Designing a minibinder against a DUF1579 protein

A glutamate stands out on one strand of the target, a negative charge beside a broad patch of aromatic and aliphatic side chains. The target is a DUF1579 domain-containing protein from Gammaproteobacteria, and the binder is a helical miniprotein of 72 residues.

Target sequence: MTTGMARLRFMRGEWDVEAHVMGEEGEWTAIPLPKETTILPMLGGACHREEMPVSVDGTTTRLFFSWSYDKYRKVYRMISCDDAEGLMGVLEGNFEDGTETVVISNVNTGTAVLDAMGQPMFFSRLASTKTSADSFTDIVSESCDGGQSWYPVFRAIHTRKLD

Starting binder: MRRAVRKMKKELRPLPGFDPDPEDAIEQFYFLFAQATPWRLIILRVPLAKLAKEFPEDPEIRAMAREKLGID

In silico complex, binder last:
């Protein structure tokens, strides 16, 4: 088990999820899915695996996330995949100094969504904050200016399942 | 023009890359799906499913729901 991944131990477990999108008035608006997720250690704790099904009217999209820490480059990385388009995203970054928040983005990973001209259309950022021993919050933001400014779009509040 | 189109515009609010006054709102919705991150898939599929339920007779909404959600 790597020292870097030990700091992400708070993510491990089975979670109830309260998901939100950013509303027109700058408020978080609840959405009905996802309602839960499970994050497990793999490879002796060298990485995490998360599979999150999102079911809509009998159709399920499966989202896959995996975290790791590169001790040579001193960065956390997360990959994401889905079964709709099969695209792999790669986000990387670190904890903000003096906080419980790890911040990762795809600004420098070459996996940003492309426009019709083949140029980055927007970038994605994930901020994962430990809020207690039994809770953490993810906020996803997007940038159209190369990561200079970020607009929050999605929030997932995780509460550890008791049983 | 149509209630379904107006509701789609309202539900999507300004995402990065979203045109608030598009020439064809249905085509923009398809464009947003074509380049979905995992979080964009969640953001787009939930309101589309909701619209397909509210406007079951709208042929463009039904076609999109069939293609993007796999429902009839």
């Amino acid at each position: 088990m790597t020292t870097g991944m030990a700091r992400l131990r708070f993510m491990r477990g089975e979670w109830d999820v309260e998901a939100h999108v950013m509303g027109e008035e700058g408020e978080w608006t609840a959405i009905p899915l996802p309602k839960e997720t499970t994050i497990l250690p793999m490879l002796g704790g060298a990485c995490h695996r998360e599979e999150m099904p999102v079911s809509v009217d009998g159709t399920t999209t499966r989202l896959f996330f995996s975290w790791s820490y590169d001790k040579y480059r001193k960065v956390y990385r997360m990959i994401s995949c889905d079964d709709a388009e099969g695209l792999m995203g790669v986000l990387e970054g670190n904890f903000e100094d003096g906080t419980e928040t790890v911040v990762i983005s795809n600004v420098n990973t070459g996996t940003a969504v492309l426009d019709a001209m083949g140029q980055p259309m927007f970038f994605s950022r994930l901020a994962s904050t430990k809020t207690s021993a039994d809770s953490f919050t993810d906020i996803v933001s997007e940038s159209c200016d190369g990561g200079q400014s970020w607009y929050p779009v999605f929030r997932a509040i995780h509460t550890r399942k008791l049983d | 023009m149509r209630r379904a189109v107006r509701k789609m515009k309202k539900e999507l609010r300004p995402l990065p890359g979203f045109d608030p006054d598009p020439e064809d709102a249905i085509e923009q919705f398809y464009f947003l799906f074509a380049q979905a991150t995992p979080w964009r898939l969640i953001i787009l599929r939930v309101p589309l499913a909701k619209l397909a339920k509210e406007f079951p007779e709208d042929p463009e909404i039904r076609a999109m729901a069939r293609e993007k959600l796999g429902i009839d």

All structures and binding effects described here come from computer prediction, and none was measured at the bench.

The binder lays its third helix across the patch, with neighboring helices and loops reaching the edges. Each design edits the best one so far, called the incumbent, and is compared with it. Residues belong to the binder unless marked as the target's.

Q: P16 lies against target E142 and Y151, V46 meets target P32, and P47 has no steady partner. What does P16S/V46S/P47I do?

A: It ranks far better and becomes the incumbent. S16 hydrogen-bonds to target E142 through both backbone and side chain, S46 only grazes target I31 and P32, and I47 makes no lasting contact. The new bonds may help, but the three edits cannot be separated.

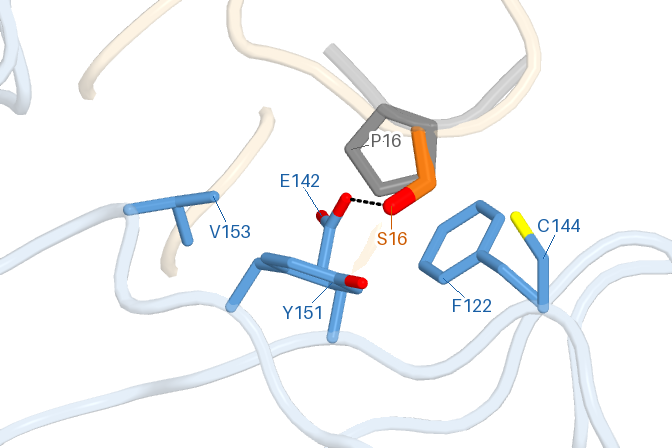
P16S near target E142 and Y151, with the old side chain gray, the new one orange and target residues blue. The close-ups each come from a single predicted structure, whose polar contacts are dashed; the discussion ignores those that don't recur across predictions.

Q: R13 forms a salt bridge with target E24, A34 brushes target E85, and P38 rests on target L63, F65 and S80. How does R13P/A34V/P38T fare?

A: Predicted affinity decreases. P13 moves to target V21, V34 has no steady contact, and T38 keeps target F65 while hydrogen-bonding to S80. The binder shifts and loses a bond from S16 to target E142, losses that may outweigh the gains.

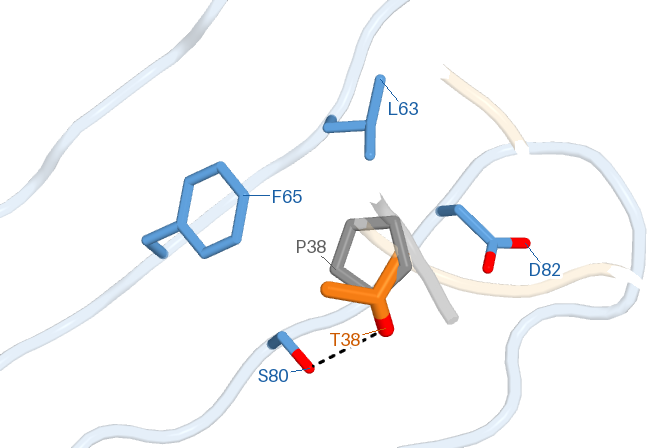
P38T among target L63, F65, S80 and D82.

Q: R40 leans on target F122 and pairs with target E142, while A34 skims target E85. What follows from A34L/R40K?

A: The design ranks far worse, and the binder cannot be placed reliably. Lysine keeps the charge but lacks arginine's flat, multiply hydrogen-bonding tip, which may matter here. The bulkier L34 could also be responsible.

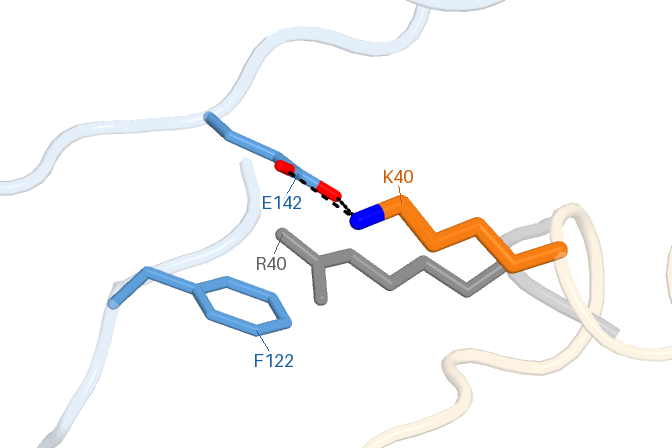
R40K beside target F122 and E142.

Q: K10 pairs with target E24, Q35 touches target V113 and L114 and bonds to the latter's backbone, and I71 meets target D57. What about K10Y/Q35M/I71N?

A: These edits are predicted to weaken binding. Y10 gives up the salt bridge, M35 keeps the packing without the hydrogen bond, and N71 makes only glancing contact. Losing polar links around the rim is a plausible cause.

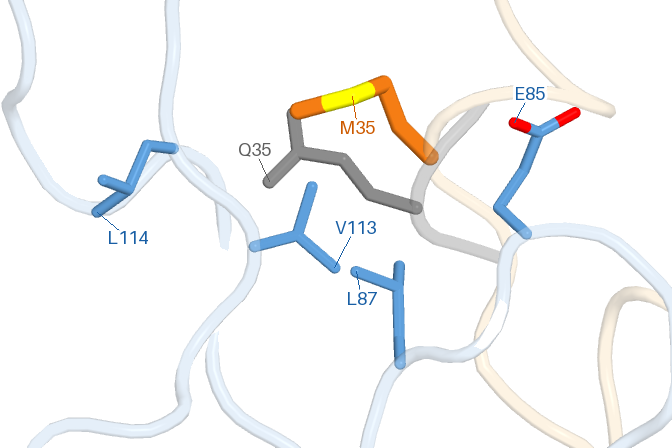
Q35M near target V113 and L114.

Q: L69 touches target V56 and bonds through its backbone to target T59. G70 grazes that threonine, and S46 grazes target I31 and P32. How does S46G/L69M/G70N compare?

A: It ranks worse. G46 has no steady partner, N70 hardly reaches target T59, and M69 retains target V56 but loses the backbone bond. I71 also leaves target D57, suggesting a less well seated tail.

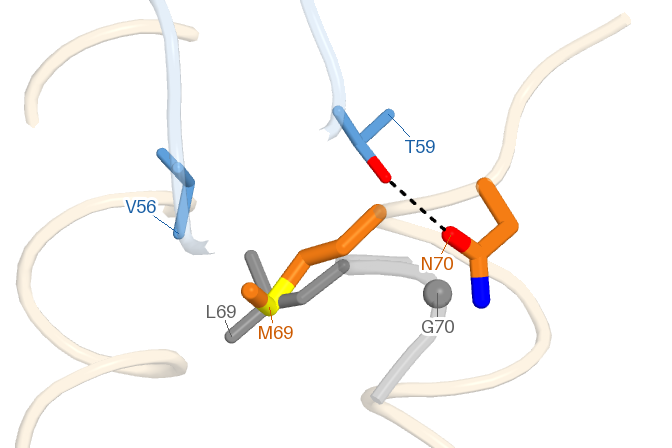
L69M/G70N beside target V56 and T59.

Q: F31 contacts target M121, R40 holds target F122 and E142, and I42 nestles among target P34, V54, L63 and F154. What happens with F31R/R40Q/I42V?

A: The edits are predicted to destabilize the complex greatly, leaving no dependable arrangement to inspect. Glutamine cannot form a salt bridge and valine fills less space than isoleucine, so either central edit could be costly.

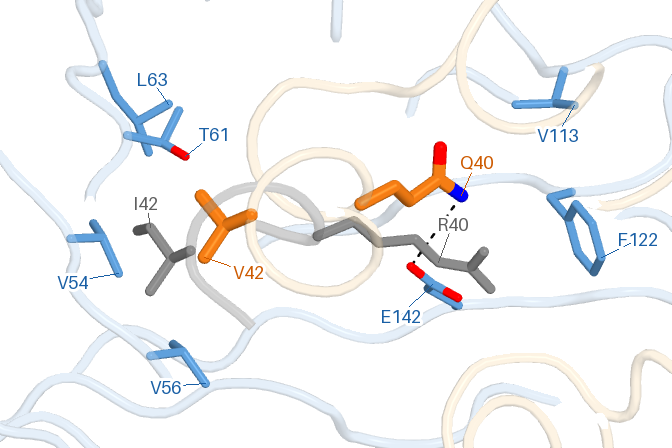
R40Q/I42V with target V54, L63, F122 and E142.

Q: W39 fills a pocket of target F65, M78, L91, V140 and F154, and R45 hydrogen-bonds to target T61. What is the effect of W39L/R45V?

A: It is predicted to diminish binding. L39 reaches only target F65 and L91, and V45 trades the hydrogen bond for contact with target V54. Leucine probably underfills the pocket, though the lost bond may contribute.

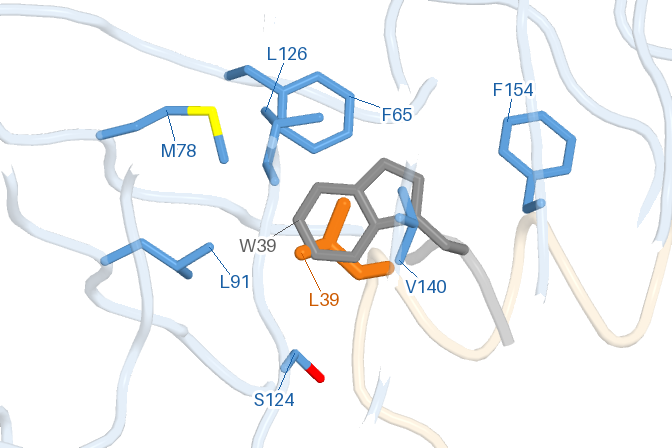
W39L among target F65, M78, L91, V140 and F154.

Q: P38 sits on target L63, F65 and S80, I42 on target P34, V54, L63 and F154, and L69 by target V56 and T59. Where does P38L/I42M/L69S rank?

A: It ranks far worse, with no trustworthy placement of the binder. Longer side chains at 38 and 42 may crowd the closely fitted face of the third helix, while serine removes a hydrophobic group from the edge.

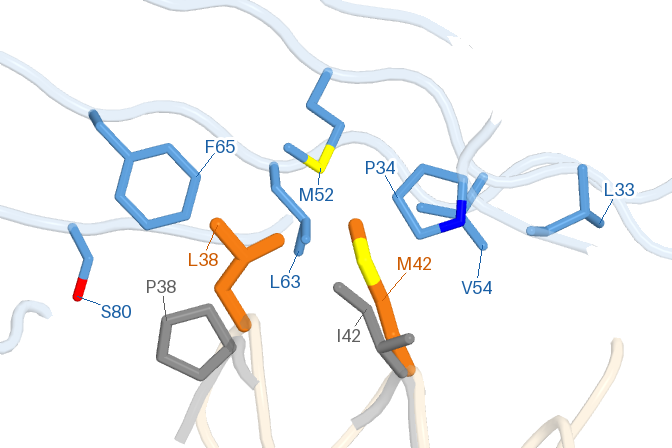
P38L/I42M overlaid on the incumbent's pose, near target P34, L63, F65 and F154.

Q: S16 hydrogen-bonds to target E142, and R45 to target T61. What comes of S16P/R45K?

A: Predicted affinity increases, making this the incumbent. P16 again lies against target E142 and Y151, K45 keeps the bond to target T61, and R40 adds packing against target E142. Serine's bonds thus seem dispensable here, although lysine could be offsetting their loss.

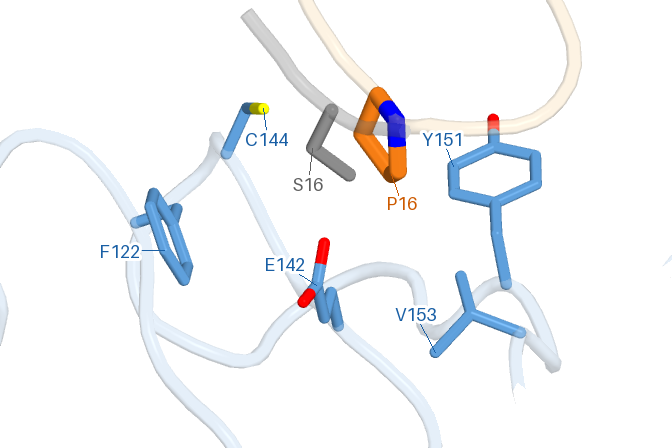
S16P near target E142 and Y151.

Q: P16 now touches target E142 and Y151, and W39 still occupies the pocket around target F65 and M78. How does P16S/W39F do?

A: Predicted affinity decreases sharply. S16 regains its bonds to target E142, while F39 keeps target F65, M78 and V140 but misses L91 and F154. R40 also loses its packing against target E142. The smaller ring may sit loosely in this particular sequence.

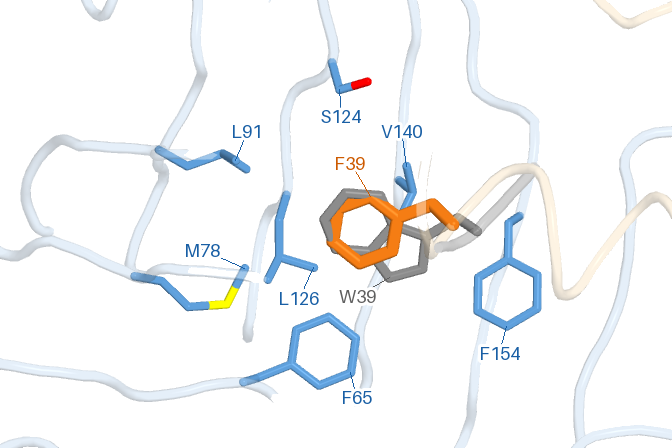
W39F among target F65, M78, L91, V140 and F154.

Q: Neither E11 nor F31 touches the target steadily in the incumbent. What does E11L/F31R change?

A: It is predicted to strengthen binding, and both edits carry forward. Neither new residue finds a lasting partner, though P16 gains target V153. The contacts do not really explain the improvement.

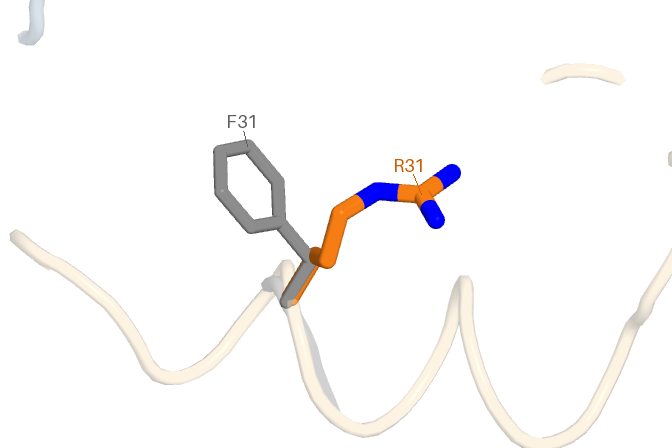
F31R, with no target residue near enough to draw.

Q: L15 meets target V153, R40 engages target F122 and E142, and I42 contacts target P34, V54, L63 and F154. What results from L15V/R40V/I42M?

A: The design ranks far worse, and its position on the target is uncertain. Valine cannot pair with a glutamate, and methionine may fit poorly where branched isoleucine sat. Neither explanation is tested alone.

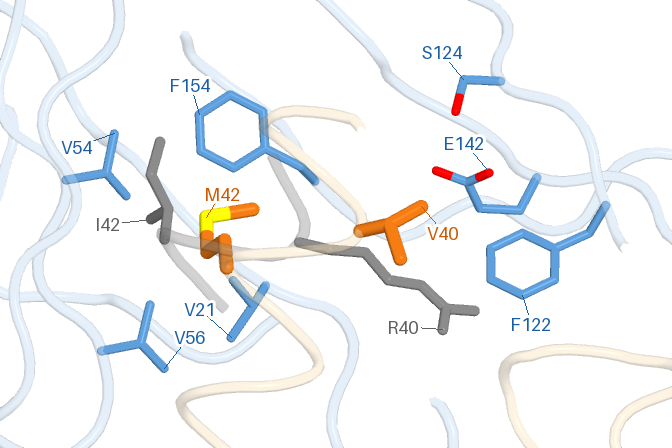
R40V/I42M with target V54, F122, E142 and F154.

Q: K10 touches target E24, A36 has no regular partner, and L41 lies against target D82. How does K10M/A36G/L41Y fare?

A: It is predicted to weaken binding greatly. M10 and G36 only brush target E24 and L87, respectively, while Y41 reaches target T61, L63 and A84. Meanwhile P38 loses target L63 and I42 loses target V54, so the large ring may gain its contacts at its neighbors' expense.

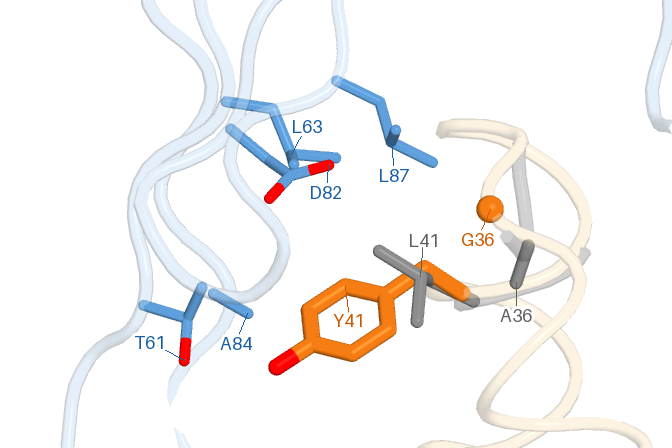
A36G/L41Y near target T61, L63, D82, A84 and L87.

Q: K10 rests on target E24, A34 skims target E85, and K68 lacks a steady contact. What about K10R/A34Y/K68L?

A: This design ranks far worse. R10 adds a salt bridge to target E24, Y34 settles against target E85, and L68 remains unengaged. These contacts leave the result unexplained, and show that added interactions need not improve a prediction.

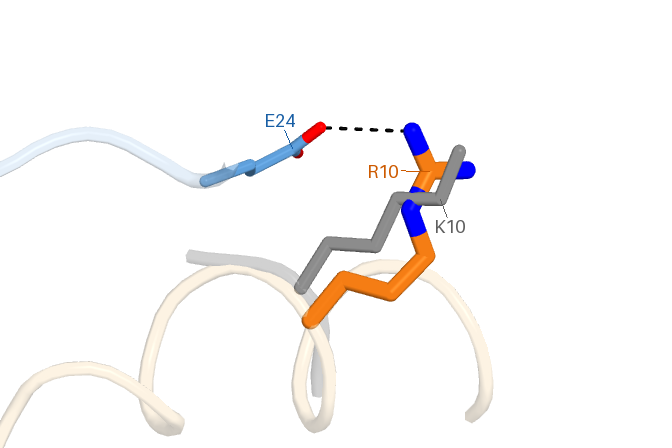
K10R beside target E24.

Q: R13 pairs with target E24, P16 touches target E142, Y151 and V153, and W39 sits in the pocket around target F65 and M78. What does R13H/P16S/W39F do?

A: It is predicted to boost binding and becomes the incumbent. H13 rests on target E24, S16 bonds to target E142, and F39 reaches target F65, M78, L91, L126 and V140. P16S/W39F ranked far worse earlier, so the difference lies with H13, the inherited E11L/F31R, or both, perhaps through better seating of the ring.

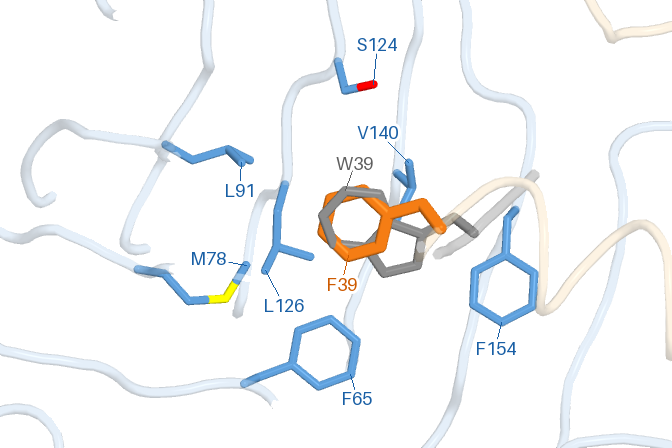
W39F among target F65, M78, L91, L126 and V140.

Q: F39 occupies that pocket, and I42 contacts target P34, M52, L63 and F154. How does F39D/I42T compare?

A: Predicted affinity decreases steeply, and no reliable complex emerges. Burying a carboxylate and a hydroxyl among nonpolar side chains would probably strip them of water while offering little in return.

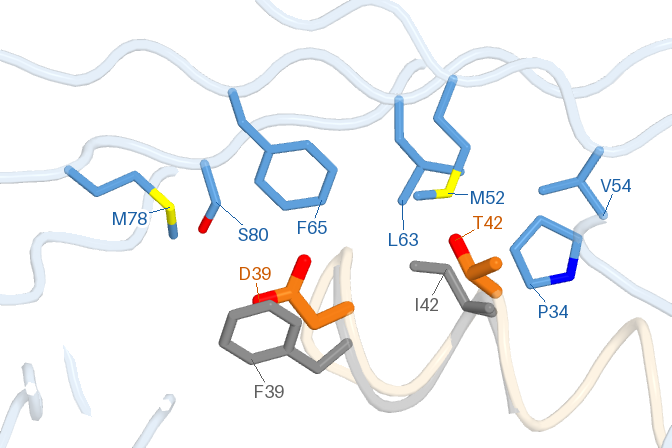
F39D/I42T overlaid on the incumbent's pose, near target M52, L63, F65 and M78.

Q: P14 touches target M22 and V153, S16 bonds to target E142, and K45 meets target V54 and bonds to T61. What follows from P14E/S16P/K45R?

A: It ranks worse, so the incumbent stays. E14 lies along target M22, G23 and E24, P16 touches target E142 and C144 without serine's bonds, and R45 adds a salt bridge to target D83. Repulsion between E14 and target E24 may contribute.

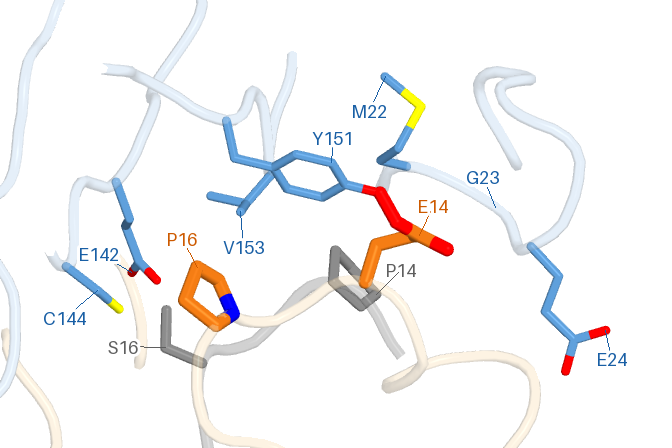
P14E/S16P near target M22, E24, E142 and C144.

The best design overall carries E11L/R13H/P16S/F31R/W39F/R45K/V46S/P47I. It ranks far better than the start, and its interface is predicted with confidence.

Final binder: MRRAVRKMKKLLHPLSGFDPDPEDAIEQFYRLFAQATPFRLIILKSILAKLAKEFPEDPEIRAMAREKLGID

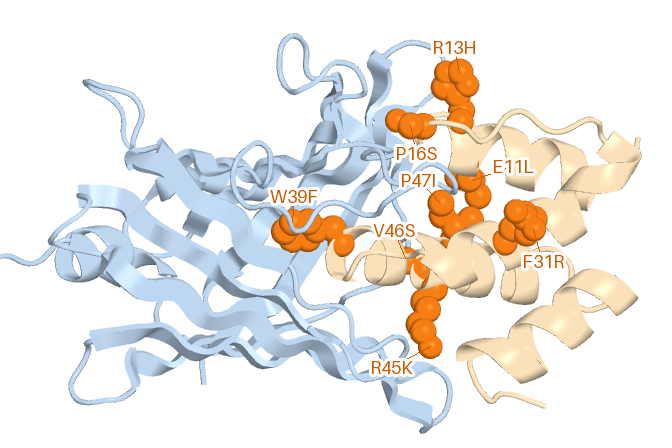
The whole final complex, with the target pale blue, the binder pale orange and side chains that differ from the start as orange spheres.

The predictions favor a binder whose third helix carries the interface. Position 39 suits an aromatic ring in the pocket around target F65, M78, L91 and V140, either tryptophan or phenylalanine depending on the surrounding sequence. Beside it, the favored residues are a compact proline at 38, leucine at 41, isoleucine at 42 against target L63 and F154, and arginine at 40 pairing with target E142. Every design that replaces R40 or I42 loses its reliable placement, although neither is ever edited alone.

Around this core, the predictions favor glutamine at 35 beside target V113, lysine at 45 bonding to target T61, and hydrophobic residues at 69 and 71 near target V56. Position 16 can meet target E142 with serine's hydrogen bonds or proline's packing, again depending on context. The predictions argue against polar groups at 39 and 42, extra bulk at 34, 38 or 41, and counting on an added salt bridge at the rim to improve a design.